Student: The target is a transcriptional repressor from unclassified Ignavibacteriota, with this sequence: MEKYLNTLRAEGYKITGNRKEVLQILLDNRKPLTLKDIHRLCANIDFATIYRMINVFVDLGIVYEVKLLEKQIHYELMDADDHHHHIICKNCGKIARIDLCVVNTAKKLTDFQITNHTLEFKGLCPQCKK

The starting minibinder is: SMSMAERLLAAAKEVKAKDKKGELSKKELKRLVNRIMMKLEDLMEEPDLSKKEKKQMKEAAAIMDKLTMELIADELN

In silico complex, binder last:
């Protein structure tokens, strides 16, 4: 919690109750969430406030976008010490976590400097593959 | 010397004008609107706001709220 609050303070933002509530929801639900998911979990924060706040959190590096489907963006807390990727079921939309870091292997296969990467998987969940 | 309320209203008017002229990308518009609104929310927590400051902030918020609703409708519908 505190490192994310410090990022907001460094950018000149106050620590409001709404901003703490949304951060706590993201901490308590350590998985990709849509804006609708976040809004549903909030006690009394309107959607436009969540929209603005989450987008500022992305700009500040507090949250990152998980683009598993072309129509729907999910959001997750940034944690530099936790390298993972996601897989989505193309039939039912279930999202699972894959704890895999491929950057070290990729560095051995290129003479380019790697500055960032994205890796998302699509497939069928155990129920849908039957 | 301009107060924070005056600065934010001027910024809101500039964003509105640039958007009307097509001078902002959707990404730039979204960033500016969201940041201005969060600064307005911070300023609203200040004690003893003058009548002038309250009027300026209300006007700036109205401009930014309209742009926010347009962005949401375009992105999420």
């Amino acid at each position: 919690m505190e490192k994310y609050l410090n990022t907001l303070r460094a950018e000149g933002y106050k620590i409001t109750g709404n901003r703490k509530e949304v951060l706590q929801i993201l901490l308590d639900n350590r998985k990709p969430l849509t804006l609708k998911d976040i809004h549903r979990l909030c006690a009394n924060i309107d959607f436009a406030t969540i929209y603005r706040m989450i987008n500022v959190f992305v700009d500040l590096g507090i949250v990152y976008e998980v683009k598993l489907l072309e129509k729907q963006i999910h959001y997750e807390l940034m944690d530099a010490d936790d390298h993972h990727h996601h897989i989505i079921c193309k039939n039912c939309g279930k999202i699972a976590r894959i704890d895999l870091c491929v950057v070290n292997t990729a560095k051995k296969l290129t003479d380019f400097q790697i500055t960032n990467h994205t890796l998302e998987f699509k497939g069928l969940c155990p129920q849908c593959k039957k | 010397s301009m107060s924070m309320a005056e600065r934010l209203l001027a910024a809101a008017k500039e964003v509105k004008a640039k958007d009307k002229k097509g001078e902002l990308s959707k990404k730039e518009l979204k960033r500016l609107v969201n940041r201005i609104m969060m600064k307005l929310e911070d300023l609203m927590e200040e004690p003893d706001l003058s009548k002038k400051e309250k009027k300026q902030m209300k006007e700036a918020a109205a401009i930014m709220d309209k742009l926010t609703m347009e962005l949401i409708a375009d992105e999420l519908n």

Tutor: All structures and effects on binding here are computed, not measured.

Student: Does aspartate in place of binder Glu46 raise, lower or preserve binding?

Tutor: It is predicted to preserve it. The shorter loop residue loses its salt bridge to target Lys14, so that bridge seems dispensable. The starting design remains the baseline.

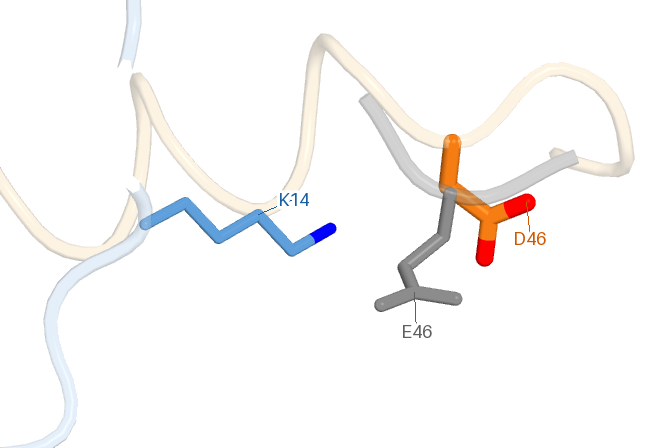
Aspartate in place of Glu46 near target Lys14, with the old side chain gray, the new orange and the target blue. Throughout, dashed lines are the polar contacts of just the one model drawn; the description keeps to bonds found in a majority of the models.

Student: Would you expect arginine in place of Lys39 and glutamate in place of Leu71 to help?

Tutor: Yes, predicted binding improves, making this candidate the baseline. On helix 2, Arg39 keeps lysine's hydrogen bonds to the target backbone at Glu11 and Gly12, and still rests against Tyr13. On helix 3, Glu71 packs against and hydrogen-bonds to target Tyr51, which leucine only grazes. Either edit could be responsible.

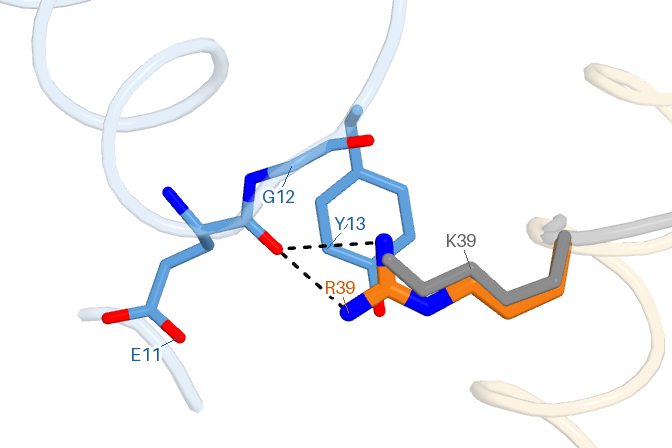
Arginine in place of Lys39, with target Glu11, Gly12 and Tyr13.

Student: Tell me plainly whether leucine in place of Arg35, serine in place of Asp65 and arginine in place of Glu71 help or harm.

Tutor: They harm predicted binding badly. No reliable complex emerges, perhaps because the edits remove salt bridges from two helices, to target Asp59 and Arg52.

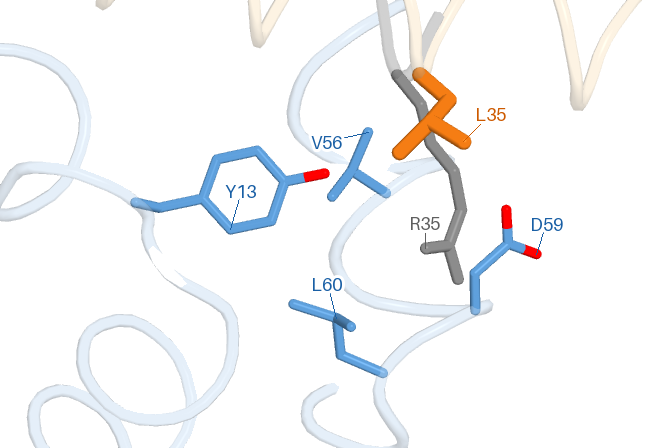
Leucine in place of Arg35, with target Tyr13, Val56 and Asp59.

Student: Are alanine in place of Asp42, isoleucine in place of Glu71 and histidine in place of Leu76 favourable?

Tutor: Strongly unfavourable in the model, with no dependable placement. In the baseline, Asp42 on helix 2 hydrogen-bonds to target Lys14's backbone and pairs with Arg19. Alanine's side chain can do neither, though the other edits may contribute.

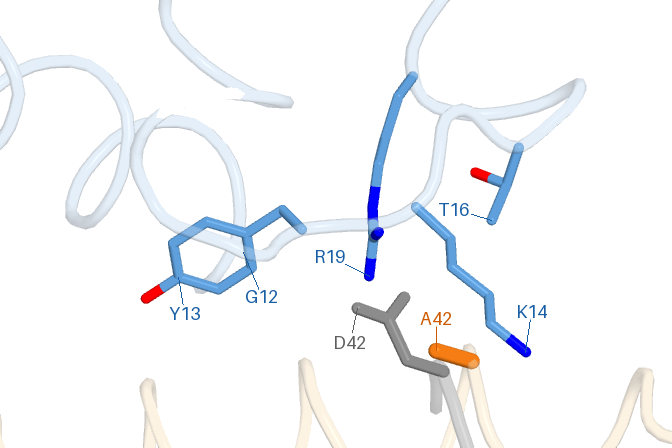
Alanine in place of Asp42, with target Tyr13, Lys14 and Arg19.

Student: Characterise the outcome of phenylalanine in place of Arg35, arginine in place of Glu45 and tryptophan in place of Glu75.

Tutor: Severely impaired predicted binding, with the docking uncertain. Phenylalanine cannot form a salt bridge with target Asp59, arginine brings like charge near Lys14, and tryptophan might crowd Phe47 and Tyr51.

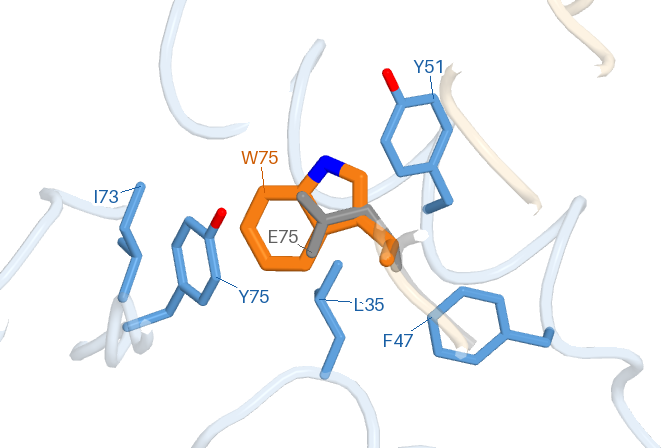
Tryptophan in place of Glu75, with target Phe47 and Tyr51.

Student: How does alanine in place of Arg35, with aspartate in place of Leu76, stack up against the baseline?

Tutor: Far behind in predicted binding, without a convincing complex. Alanine gives up the bridge to target Asp59, while charged aspartate probably suits target Phe47's ring less than leucine does.

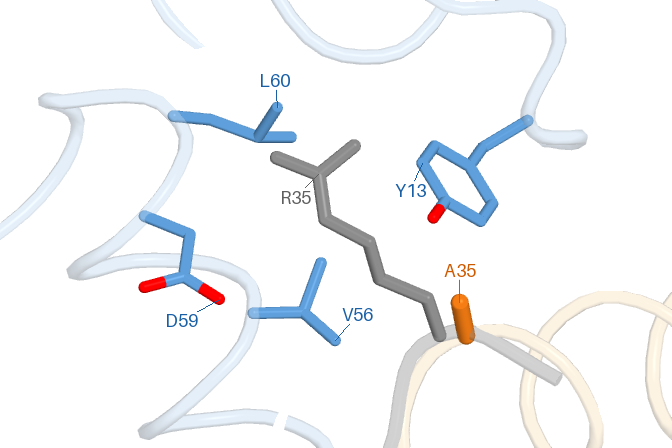
Alanine in place of Arg35, with target Val56 and Asp59.

Student: Do alanine in place of Glu41 and phenylalanine in place of Glu46 raise, lower or preserve binding?

Tutor: They lower it sharply in the prediction, leaving the interface unresolved. The acidic partners of target Arg19 and Lys14 disappear together, but the added bulky ring could also be the problem.

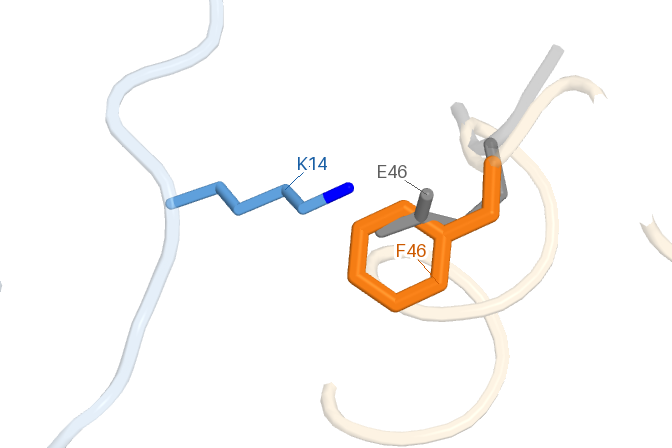
Phenylalanine in place of Glu46, with target Lys14.

Student: Would you expect serine in place of Asn34 to help?

Tutor: Yes, it is expected to help, and it joins the baseline. This helix 2 position still lies against target Arg52 and gains a hydrogen bond to Asn55, suggesting that the small hydroxyl fits better than the amide.

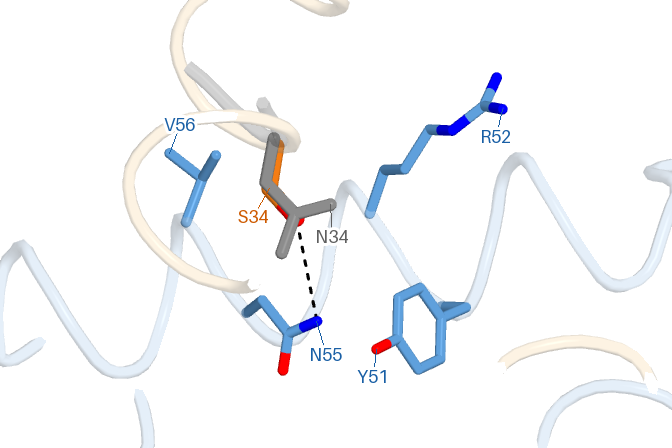
Serine in place of Asn34, with target Arg52 and Asn55.

Student: Do leucine in place of Arg31, isoleucine in place of Glu41 and arginine in place of Glu71 help or harm?

Tutor: They help predicted binding, and all enter the baseline. Leu31 stays against target Asp59 without arginine's salt bridge. Ile41 gives up the bridge to target Arg19 and merely brushes it, while Arg71 keeps contact with Tyr51. Binder Thr68 gains packing against target Tyr51 and Arg52 and a hydrogen bond to the latter, which may outweigh those losses.

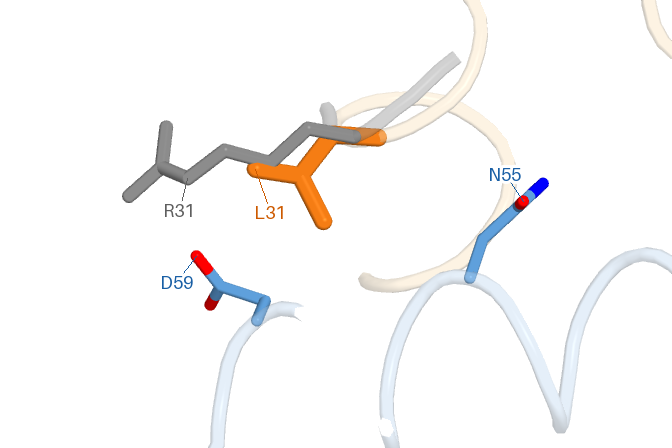
Leucine in place of Arg31, with target Asn55 and Asp59.

Student: State whether lysine in place of both Leu31 and Arg35, with phenylalanine in place of Leu76, is favourable.

Tutor: Very unfavourable, as modelled, with no trustworthy arrangement. The old contacts don't explain it, since lysines could suit target Asp59, and phenylalanine could suit target Phe47.

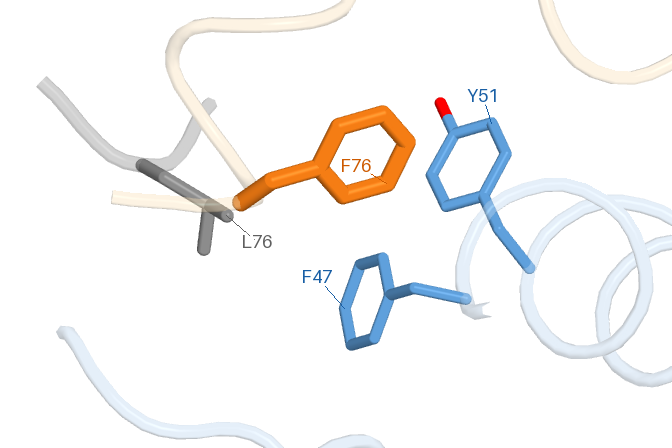
Phenylalanine in place of Leu76, overlaid on the baseline pose near target Phe47 and Tyr51.

Student: Characterise the outcome of glutamine in place of Lys30.

Tutor: Greatly impaired predicted binding. This helix 2 residue keeps target Tyr51 but loses Asn55, and hydrogen bonds from binder Thr68 and Glu75 vanish. Binder Lys27 also approaches the like-charged target Lys67. Length or positive charge appears important at position 30.

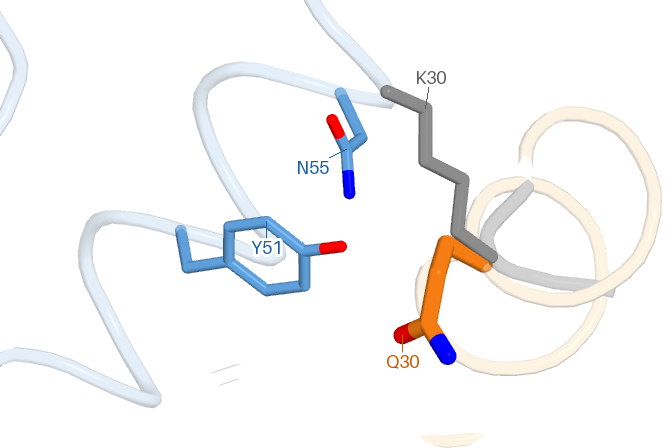
Glutamine in place of Lys30, with target Tyr51 and Asn55.

Student: How does the candidate with arginine in place of Lys30 and methionine in place of Arg35 compare?

Tutor: Roughly level in the prediction, so the baseline stands. Arg30 retains target Tyr51 and Asn55 and adds a salt bridge to target Glu65. That may compensate for Met35, which only skims target Asp59 where arginine forms a bridge.

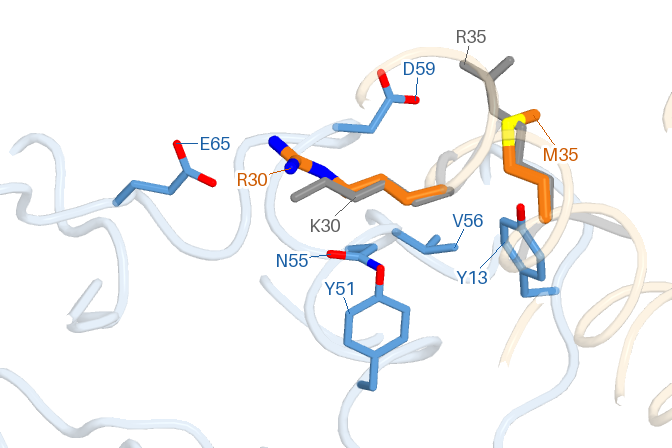
Arginine in place of Lys30 and methionine in place of Arg35, with target Tyr51, Asn55, Asp59 and Glu65.

Student: Does glutamate in place of each of Lys30, Arg35 and Asp42 raise, lower or preserve binding?

Tutor: It lowers computed binding steeply, and no credible complex forms. The charge reversals at 30 and 35 plausibly repel target Glu65 and Asp59, while the longer acid at 42 may disturb bonding to target Lys14.

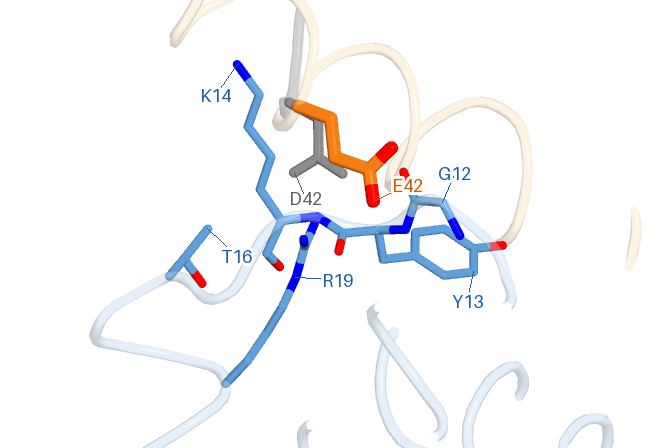
Glutamate in place of Asp42, overlaid on the baseline pose near target Lys14 and Arg19.

Student: Would you expect tryptophan in place of Ser34, lysine in place of Arg39 and glutamine in place of Glu46 to help?

Tutor: No, they are expected to hinder engagement greatly, leaving the placement uncertain. Earlier designs dock with Lys39 or without position 46's bridge, so the likeliest cause is tryptophan crowding target Arg52 and Asn55.

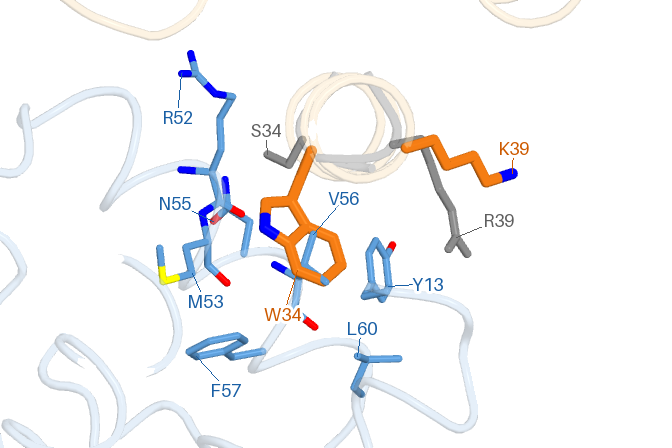
Tryptophan in place of Ser34 and lysine in place of Arg39, overlaid on the baseline pose near target Tyr13, Arg52 and Asn55.

Student: Do phenylalanine in place of Arg39 and glutamate in place of Thr68 help or harm?

Tutor: They harm modelled binding considerably. Phe39 touches target Gly12 and Tyr13 but loses arginine's hydrogen bonds to that loop. Glu68 trades a hydrogen bond for a salt bridge with target Arg52, and binder Glu75 loses its hydrogen bond to Tyr51. The new bridge apparently cannot cover the losses.

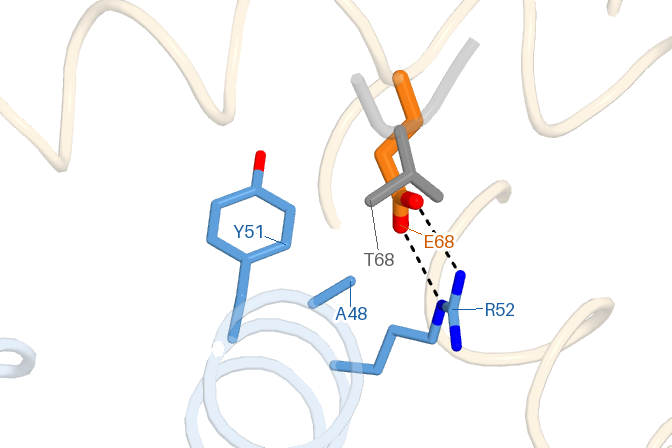
Glutamate in place of Thr68, with target Ala48, Tyr51 and Arg52.

Student: Are methionine in place of Leu31, glutamine in place of Arg35 and valine in place of Ile72 favourable or unfavourable?

Tutor: Highly unfavourable by prediction, with no settled interface. Glutamine lacks the charge to pair with target Asp59, and the smaller valine may cover target Phe47, Ala48 and Tyr51 less fully.

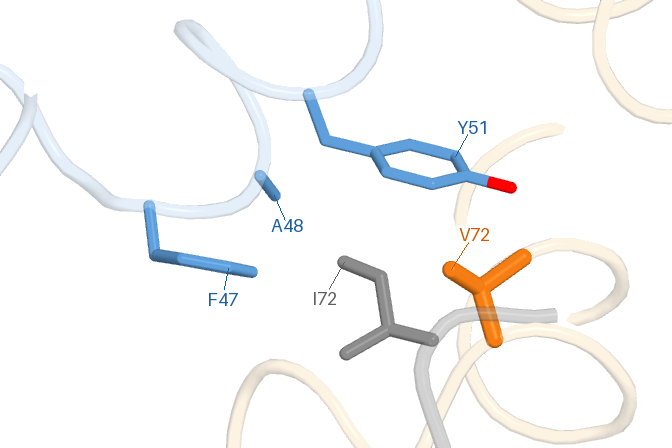
Valine in place of Ile72, overlaid on the baseline pose near target Phe47, Ala48 and Tyr51.

Student: Characterise the outcome of lysine in place of Arg35 alone.

Tutor: Essentially unchanged predicted binding, so the baseline keeps arginine. Lysine preserves the bridge to target Asp59. The earlier setback involving Lys35 therefore probably depends on Lys31, Phe76 or the combination.

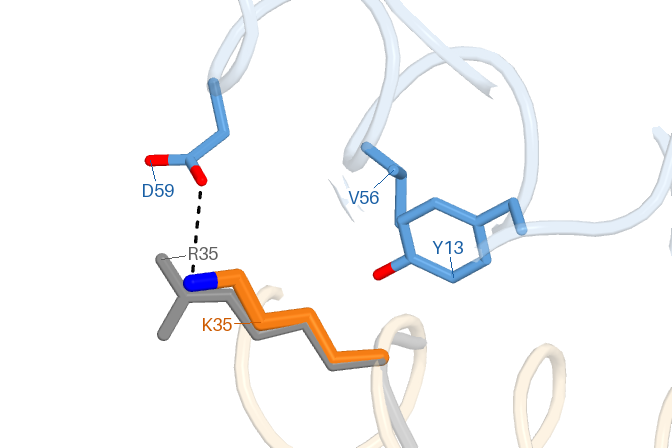
Lysine in place of Arg35, with target Tyr13, Val56 and Asp59.

Student: How do alanine in place of Leu31, tyrosine in place of Arg39 and proline in place of Ile41 stack up?

Tutor: Far behind the baseline, as computed, and not reliably docked. Proline may distort helix 2, alanine offers target Asp59 less surface, and tyrosine may miss arginine's bonds to the target backbone.

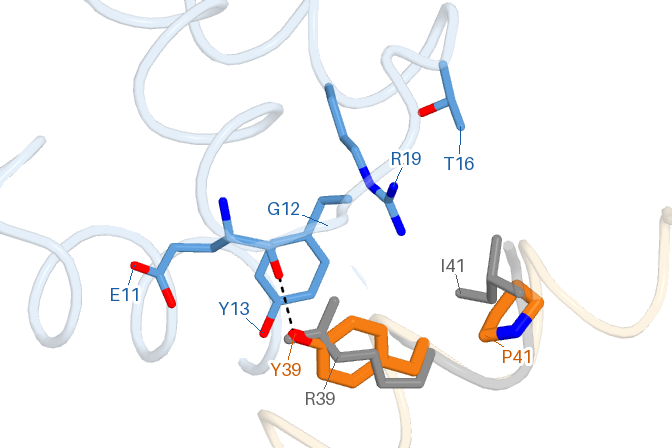
Tyrosine in place of Arg39 and proline in place of Ile41, with target Glu11, Gly12, Tyr13 and Arg19.

Student: Which design is best overall?

Tutor: The candidate carrying Leu31, Ser34, Arg39, Ile41 and Arg71, predicted to bind far better than the start: SMSMAERLLAAAKEVKAKDKKGELSKKELKLLVSRIMMRLIDLMEEPDLSKKEKKQMKEAAAIMDKLTMERIADELN

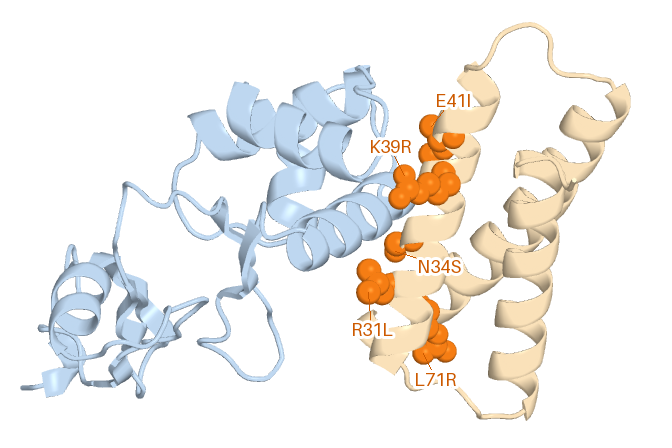
The final complex, with the target pale blue, the binder pale orange and the changed side chains as orange spheres.

Student: What does this target want from a binder?

Tutor: On binder helix 2, the predictions favour a long positive residue at 30, a small hydroxyl at 34 for target Asn55, and a donor such as arginine at 39 for the target's loop backbone. Arginine or lysine at 35 suits target Asp59, though methionine is tolerated alongside Arg30. The best design also keeps Met38 against target Tyr13, Arg19 and Val56, and Asp42 against Lys14 and Arg19.

On helix 3, they favour keeping Asp65 and Thr68 beside target Arg52, Glu75 beside Tyr51, and hydrophobic Ile72 and Leu76 against Phe47, although no candidate isolates these positions.

They disfavour glutamine at 30 and, less certainly because the edits come in groups, acids at 30 and 35, bulk at 34, aromatic rings at 39 and proline within helix 2.